The target is a response regulator receiver domain-containing protein from Bacteroidota.

Target sequence: MKRKLNSILLVDDDPDDNFYHQIVINKMNMVNQIDIAANGIEALAYLKKEECVAPDIIFLDLNMPKMNGWEFLEEYKHLGISVKAKVLIVILTTSANPDDIKRAKEIEDVTGFETKPLTKELLREILEQHFQDYL

Starting antibody Fv, with VH and VL each numbered sequentially: VH: QVQLQQSGPELVKPGASVKISCKASGYTFTRYAISWVKQRPGEGPEWIGRIDPRNGGTSSTGKFKDKATLTADKSSNTAYIHLSSLTSEDSAVYFCARDHITFGLDYWGQGTTLTVSS VL: DIQMTQSPASLSASVGEAVTITCRLSENINGWLAWYQQKQGKSPQLLVYRASFLNEGVPSRFSGSGSGTQFSLKINSLQPEDFGTYYCQHYFDDPLTFGGGTKLEIK

Computed backbone of the complex, before any changes:
């Protein structure tokens, strides 16, 4: 059985990280669409669109201008169930300091926490663990 | 393929010290912490602590703070637990495990049996 | 420290039956709970993480569920290789703690 993910949303202001992660995801050939939001404001706007089909995964950077990852998560918790259902939020950040890990675990909407870069191996692990039917 | 290979069994006298190694392969050693777990015969596992191989940072259960010292060597992809002032209560199997923030303790070493006997 | 109470302590069941193992915690751990299987003389093996996600390679007859302070591991259609001891474990905050274990014997 095989099925592609509908979409992955990358929420990250770093164009080099976004470029690299798109290459990694595209090489897997497991996703129909990759969308990018450069900060939390753009990510919320994406999710609030009337025609939005919720992404299967949001990879969320913590350090972003305008609205950082923490501020995004605070606003995200108020979105409706139809928007949030079955969305996996994985924090993907350059540093895994203990305070950030503890804070992330206290946030109900967060599924996972990973350090950059999103390698092919890490992405495969995430897909195999959460989306076995798609493989 | 992720693998954690531990050093062999130890038979030591009370009051001695021992150092158990855990060599990691099949993944980037510095991406994940290593946890250590104690299991006495007939008992459940007991978490000792973890080490972050990137910076040497550790966290441990208070019971073990004076008993166990955790270290890591990035050049050899090896984590260590040093157990001091050994008593018969330290006789147990000691496991290392990869400590993945999301997946938990997802890969385990084979265990190292420590016997403290006079 | 977060206390964990695992039940039952032991369980005997036939091949093909379903069993449920329960883990209760002293505080809300926001679903940061794992289940492990340990065969005699072997290291524990991860079955379930984040309460409900199966680890790679774990058969679909295993399932985890629960929220808040109560979690369960269900094994449908028991197989002979499912014999062993099962542990719940939280990884919400340090120190990590394990449940007391459930010994599963298959007849």
């Amino acid at each position: 059985m095989k099925r592609k993910l509908n979409s992955i949303l990358l929420v990250d202001d770093d164009p080099d990280d976004n470029f690299y992660h798109q290459i990694v995801i595209n090489k897997m050939n497991m996703v129909n669409q990759i969308d990018i939001a450069a900060n939390g404001i753009e990510a919320l706007a994406y999710l609030k669109k009337e025609e939005c089909v919720a992404p299967d995964i949001i990879f969320l950077d913590l350090n972003m201008p305008k609205m950082n990852g923490w501020e995004f998560l605070e606003e995200y918790k108020h979105l409706g169930i139809s928007v949030k259902a079955k969305v996996l939020i994985v924090i993907l950040t350059t540093s895994a300091n203990p305070d950030d890990i503890k804070r992330a675990k206290e946030i109900e909407d967060v599924t996972g926490f990973e350090t950059k870069p999103l390698t092919k191996e890490l992405l495969r692990e995430i897909l195999e663990q959460h989306f076995q039917d798609y493989l | 393929q992720v693998q954690l290979q531990q050093s062999g069994p130890e038979l030591v006298k009370p009051g001695a010290s021992v150092k158990i190694s855990c060599k990691a392969s099949g993944y980037t050693f510095t991406r994940y912490a290593i946890s250590w777990v104690k299991q006495r015969p007939g008992e459940g596992p007991e978490w000792i602590g973890r080490i972050d191989p990137r910076n040497g940072g550790t966290s441990s259960t208070g019971k073990f703070k004076d008993k166990a010292t955790l270290t890591a060597d990035k050049s050899s992809n090896t984590a260590y637990i040093h157990l001091s002032s050994l008593t018969s209560e330290d006789s147990a199997v000691y496991f290392c495990a990869r400590d993945h923030i999301t997946f938990g303790l997802d890969y385990w070493g084979q265990g190292t049996t420590l016997t403290v006997s006079s | 420290d977060i206390q964990m109470t695992q039940s039952p302590a032991s369980l005997s069941a036939s091949v093909g039956e379903a069993v449920t193992i329960t883990c209760r915690l002293s505080e809300n751990i926001n679903g940061w709970l794992a289940w492990y299987q340990q065969k005699q003389g072997k290291s524990p093996q991860l079955l379930v993480y984040r309460a409900s996600f199966l680890n790679e390679g774990v058969p679909s007859r295993f399932s985890g569920s629960g929220s808040g302070t109560q979690f369960s591991l269900k094994i449908n259609s028991l197989q002979p290789e499912d014999f062993g001891t099962y542990y719940c474990q939280h990884y919400f905050d340090d120190p990590l703690t394990f449940g007391g274990g459930t010994k599963l014997e298959i007849k």

All structures and binding effects here are computed rather than measured, and may be mistaken.

The first variant is VH Arg54Ile, in CDR-H2, where the arginine only grazes target Ala96. Predicted binding after the change is essentially unchanged. The isoleucine finds no steady partner, and at a distance the backbone of VL Leu54 gains a hydrogen bond to target Gln132. The arginine probably contributes little, and the starting design remains the incumbent.

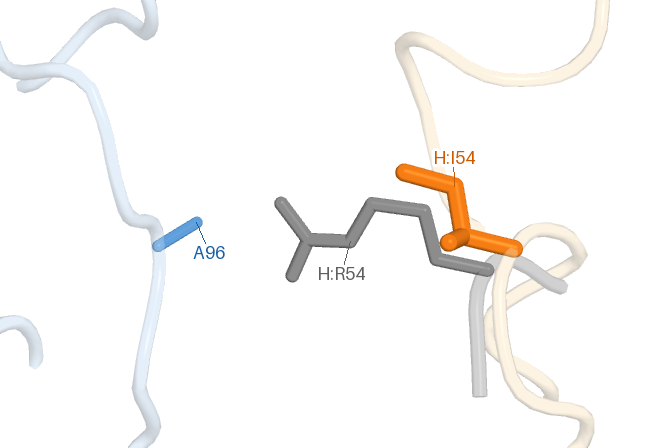
VH Arg54Ile beside target Ala96, with the old side chain in gray, the new one in orange and the target in blue. Dashes in these pictures mark polar contacts in a single prediction; the text follows the consensus of the predictions, so the two can differ.

Next, VL Asn30Gly is paired with VL Phe53Leu. Asn30, in CDR-L1, hydrogen-bonds to the backbone of target Lys105, while Phe53, in CDR-L2, lies against target Leu88, Thr111 and His130. In terms of predicted binding, the pair is a large step backward. No reliable binding mode emerges, so there are no new contacts to read. Losing a polar side chain and an aromatic face together could explain this, but their shares cannot be separated.

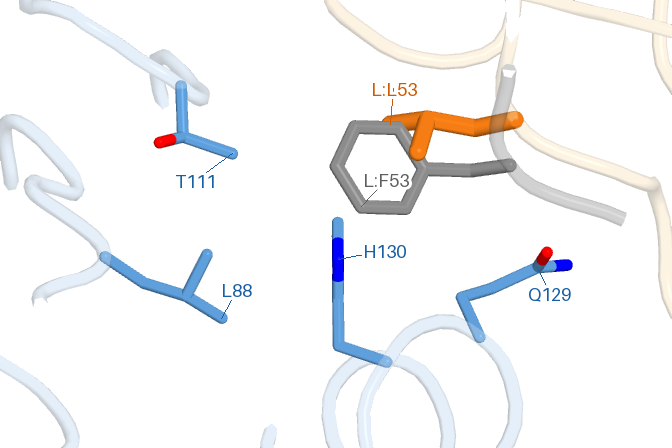
VL Phe53Leu with target Leu88, Thr111, Gln129 and His130.

VL Phe53Leu appears again, now with VL Trp32Gly. The CDR-L1 tryptophan rests on target Lys105 and hydrogen-bonds to its backbone. This variant shows poorer predicted binding and is set aside. The antibody docks differently, with Gly32 touching nothing consistently and Leu53 just brushing target Ile101. Removing both aromatics probably leaves too little surface to hold the original orientation.

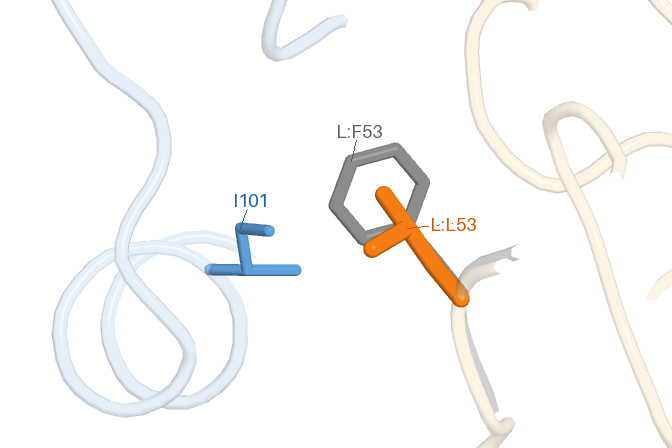
VL Phe53Leu near target Ile101, with the old binder laid onto the new pose.

VH Arg98Lys comes together with VL Leu54Thr. Arg98, in CDR-H3, forms a salt bridge with target Glu125, and Leu54, in CDR-L2, skims target Gln129 and Gln132. Introduced into the binder, these changes give a predicted affinity that is conserved, so the incumbent stays. Lys98 keeps the salt bridge and Thr54 hydrogen-bonds to target Gln132 through its backbone, while VH Asp106 comes close to the like-charged target Glu125. Either cation seems able to serve that glutamate.

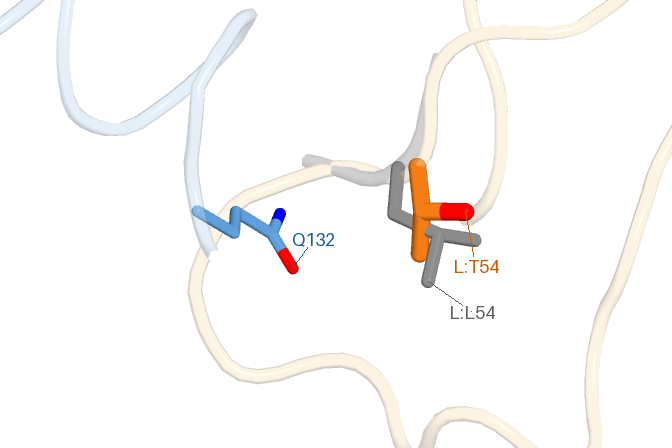
VL Leu54Thr with target Gln132.

The following variant combines VH Tyr32His and VL Tyr49Asn. The CDR-H1 tyrosine lightly touches target Glu114, Leu122 and Glu125; framework Tyr49 lies against target Gln129 and His130 and hydrogen-bonds to the latter. Predicted binding after these changes is improved, and this becomes the incumbent. His32 has no steady contact, and Asn49 hydrogen-bonds to target Gln129, which loses its bond to the VL Glu56 backbone. VH Phe103 now packs against target Ile126, and VL Arg50 against target Thr111. Smaller side chains may let their neighbors settle closer, though neither change can be credited alone.

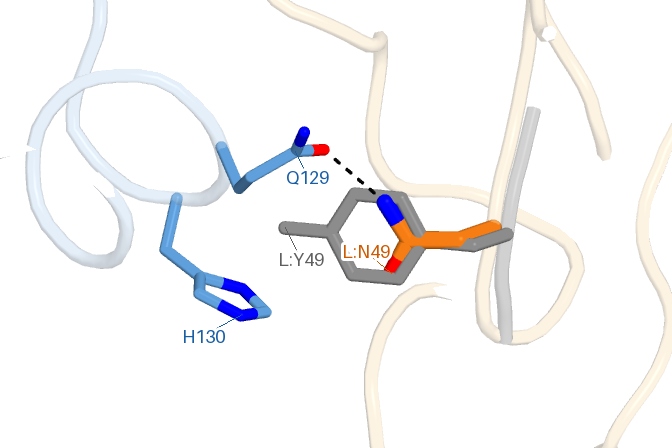
VL Tyr49Asn with target Gln129 and His130.

On that background, VL Trp32Gln replaces the indole that covers target Lys105 and hydrogen-bonds to its backbone. For predicted binding, this is a major step backward, and it is dropped. The complex no longer has a dependable pose. Glutamine can donate a hydrogen bond, but offers no broad ring for the lysine's aliphatic chain. That ring is probably what matters, in keeping with the earlier glycine variant.

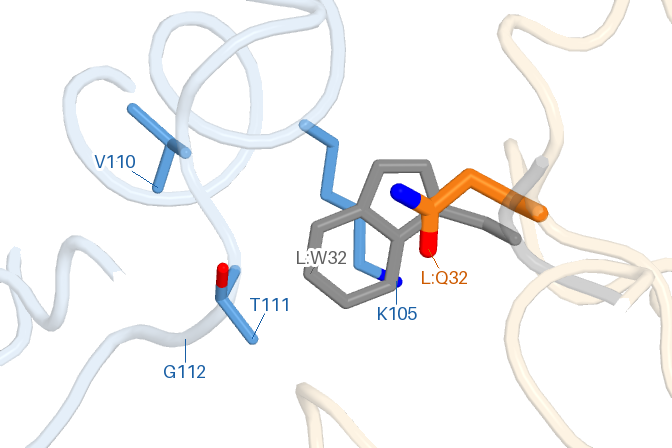
VL Trp32Gln with target Lys105, Val110, Thr111 and Gly112.

VH His100Asn is then tried with VL Asn30Phe. In the incumbent, CDR-H3 His100 is in marginal contact with target Glu114 and Glu125, and Asn30 hydrogen-bonds to the backbone of target Lys105 and Ile107. The variant shows about the same predicted binding and is not kept. Asn100 stays marginal, while Phe30 lies against target Glu106. VL Arg50 exchanges its bond to the target Val110 backbone for one to target His130, and VL Phe92 reaches target Lys102. The new packing plausibly offsets the lost hydrogen bonds.

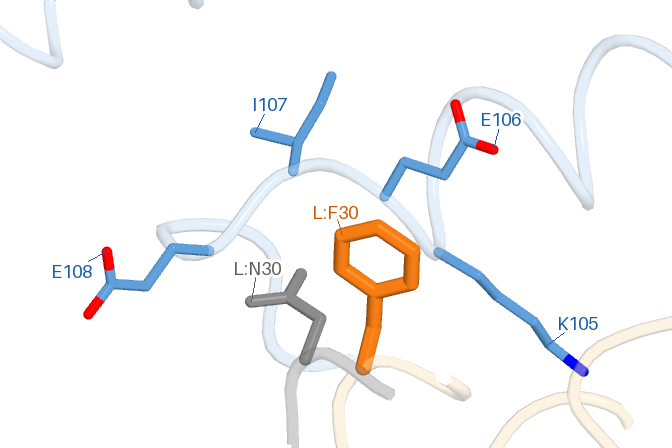
VL Asn30Phe with target Lys105, Glu106, Ile107 and Glu108.

VH Arg98Tyr and VH Phe103Lys both alter CDR-H3, where the arginine pairs with target Glu125 and the phenylalanine sits against target Glu125, Ile126 and Gln129. Together they give a predicted affinity that is roughly conserved, leaving the incumbent in place. Tyr98 has no lasting contact, and Lys103 only grazes target Glu125 and Gln129. VL Arg50, Asn55 and Glu56 also lose contacts. These losses do not explain the neutral result, although it suggests that the salt bridge is dispensable.

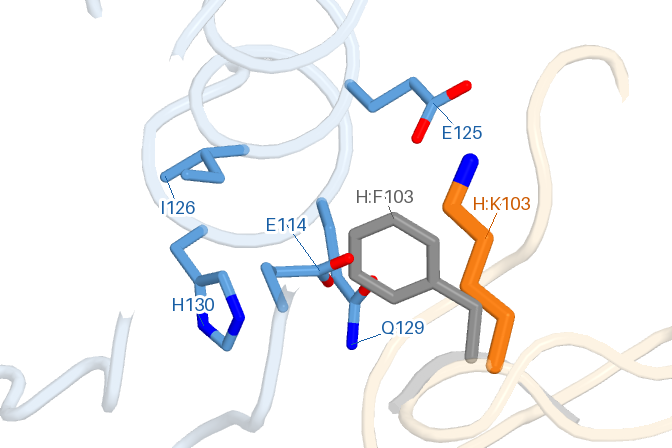
VH Phe103Lys with target Glu114, Glu125, Ile126, Gln129 and His130.

VH Thr102Ile changes the CDR-H3 residue that meets a target strand, packing against Gly112 and hydrogen-bonding to Glu114 and the Phe113 backbone. Predicted binding after the change is sharply reduced, and the threonine stays. No convincing pose is found. Isoleucine keeps the beta branch but puts an ethyl group in place of the hydroxyl, so it probably both crowds the strand and leaves its polar groups unsatisfied.

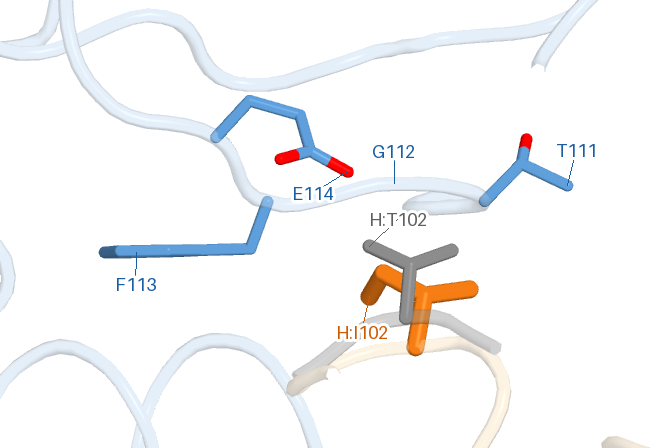
VH Thr102Ile with target Thr111, Gly112, Phe113 and Glu114.

VH Arg54Tyr returns to the CDR-H2 arginine, now skimming target Ser95, Ala96 and Thr115. In predicted binding, it is neither a gain nor a loss relative to the incumbent, which stands. The tyrosine makes no steady contact, and VH Phe103 slips off target Ile126. With cationic, aliphatic and aromatic residues all faring alike, this position appears to lie outside the working interface.

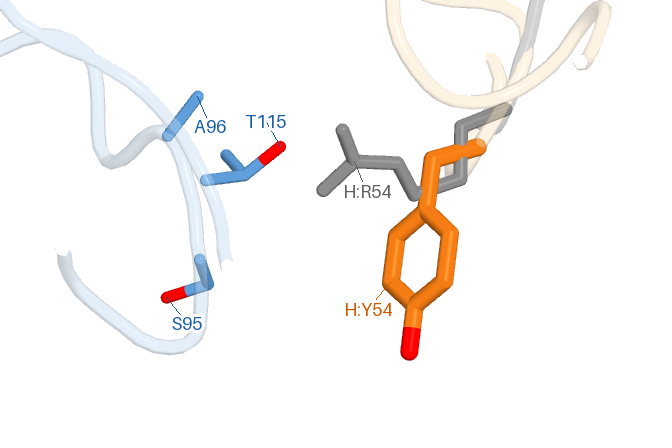
VH Arg54Tyr with target Ser95, Ala96 and Thr115.

VH Arg98Lys recurs alongside VH Ile101Lys. The arginine holds its salt bridge to target Glu125, and the CDR-H3 isoleucine nestles against the target's own Ile101 and Phe113. This variant shows much poorer predicted binding and is discarded. Lys98 now hardly reaches target Glu125, which bonds to VH His100 instead. Lys101 lies against target Ala96, Ile101 and Phe113, bringing a charge onto a hydrophobic patch. That is the likelier cost, since Lys98 was tolerated in an earlier pair, but the change is not tested alone.

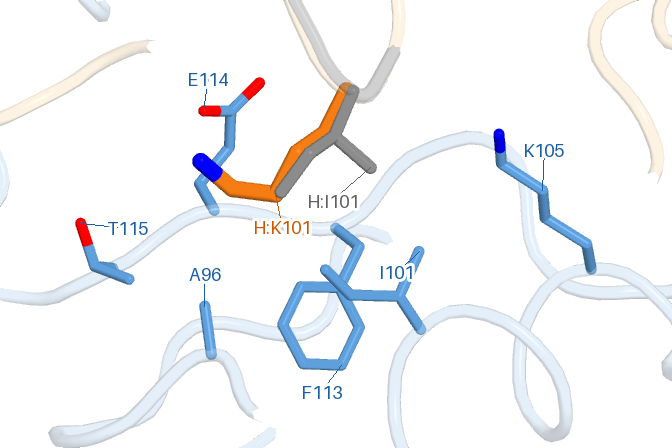
VH Ile101Lys with target Ala96, Ile101, Lys105, Phe113, Glu114 and Thr115.

VL Asn30His replaces the amide that hydrogen-bonds to the backbone of target Lys105 and Ile107. It gives a predicted affinity that is conserved, and is not carried forward. The histidine rests against target Glu106, as the phenylalanine did, and VH Phe103 loses touch with target Ile126. Packing here again seems a fair trade for the backbone bonds.

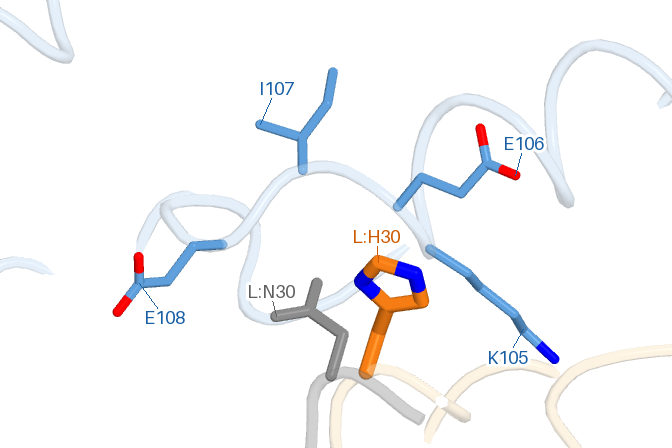
VL Asn30His with target Lys105, Glu106, Ile107 and Glu108.

VH Phe103Tyr adds a hydroxyl to the ring that lies along target Glu125, Ile126 and Gln129. Predicted binding after the change is improved, making this the new incumbent. The ring now sits against target Gln129 and His130 and hydrogen-bonds to the histidine. VH His100 gains a bond to target Glu125, while VL Arg50 stops packing against target Thr111. Tyrosine likely suits this polar helix face because it keeps the aromatic surface and also gives target His130 a partner, a role VL Tyr49 played at the start.

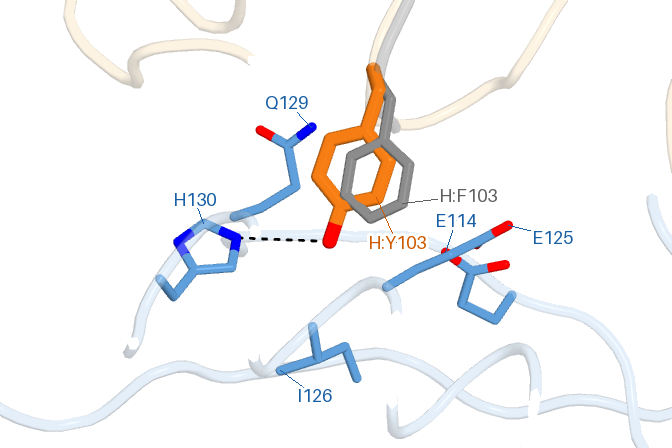
VH Phe103Tyr with target Glu114, Glu125, Ile126, Gln129 and His130.

VL Asn30Lys puts a positive charge where the asparagine hydrogen-bonds to the target Lys105 backbone. In predicted binding, it is level with the incumbent, so the asparagine remains. The lysine lies against target Glu106 without forming a salt bridge, and far away VH Thr28 gains a hydrogen bond to target Glu121. This CDR-L1 position seems to accept varied side chains that can lean on the glutamate.

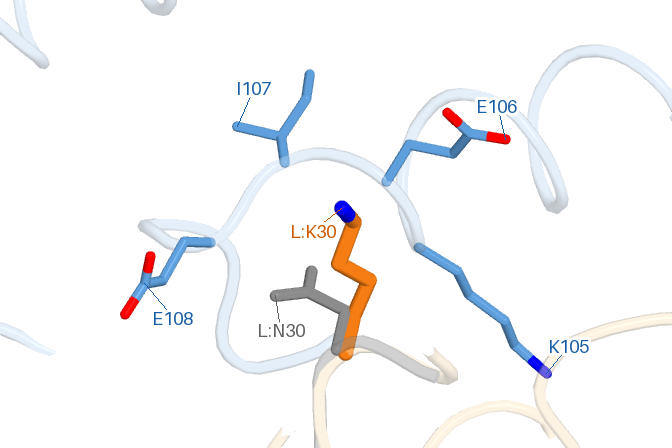
VL Asn30Lys with target Lys105, Glu106, Ile107 and Glu108.

VL Phe92Tyr modifies the CDR-L3 ring that rests on target Lys105 and Glu106. The variant shows unchanged predicted binding and is not adopted. The tyrosine packs against the same residues and adds no hydrogen bond. Unlike the hydroxyl at VH 103, this one apparently has no partner within reach.

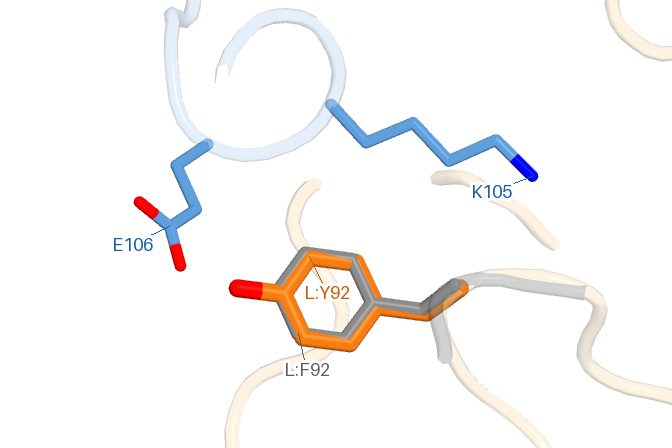
VL Phe92Tyr with target Lys105 and Glu106.

VL Phe53Trp enlarges the CDR-L2 ring that lies against target Thr111 and His130. Introduced into the binder, it gives a predicted affinity that is improved, and it is kept. The indole retains those contacts and extends over target Gln129. That glutamine now bonds to the VL Leu54 backbone in place of VL Asn55, VL Glu56 no longer packs against target Glu128, and VH Thr28 bonds to target Glu121. Broader coverage is the likely benefit, consistent with the poor showing of both variants carrying the smaller leucine.

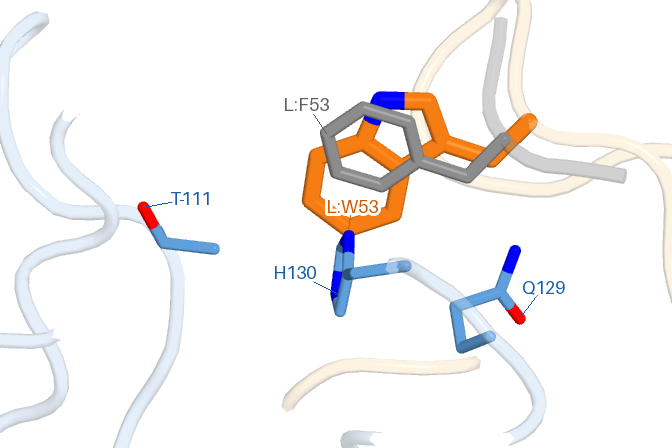
VL Phe53Trp with target Thr111, Gln129 and His130.

The best design overall therefore carries VH Tyr32His, VH Phe103Tyr, VL Tyr49Asn and VL Phe53Trp. It is predicted to bind far better than the start, with a confidently modelled interface.

Final sequence: VH: QVQLQQSGPELVKPGASVKISCKASGYTFTRHAISWVKQRPGEGPEWIGRIDPRNGGTSSTGKFKDKATLTADKSSNTAYIHLSSLTSEDSAVYFCARDHITYGLDYWGQGTTLTVSS VL: DIQMTQSPASLSASVGEAVTITCRLSENINGWLAWYQQKQGKSPQLLVNRASWLNEGVPSRFSGSGSGTQFSLKINSLQPEDFGTYYCQHYFDDPLTFGGGTKLEIK

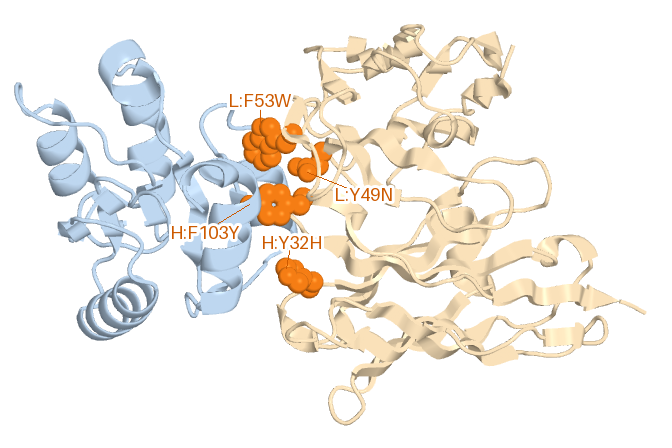
The whole final complex, with the target in pale blue, the binder in pale orange and the side chains that differ from the start as orange spheres.

The predictions favor a binder that spans the target's Gly112 strand and the helices on either side. At the strand, they favor a small hydroxyl-bearing residue at VH 102 to bond to the target Phe113 backbone, and probably a hydrophobic one at VH 101 against target Ile101 and Phe113. The helix bearing target Lys105 calls for tryptophan at VL 32, accompanied by an aromatic at VL 92 and by VL Asp93 paired with target Lys102. On the other helix, target Gln129 and His130 are best served by tryptophan at VL 53 and a hydrogen-bonding tyrosine at VH 103. Histidine at VH 32 and asparagine at VL 49 are favored as a pair, though neither keeps a steady contact in the final model.

There is latitude at VH 54 and VL 30, and the salt bridge from VH 98 to target Glu125 appears optional. The models argue most directly against giving up the indole at VL 32 or putting a larger nonpolar residue at VH 102. Less certainly, since these changes came in pairs, they disfavor a charge at VH 101, a smaller side chain at VL 53 and glycine at VL 30.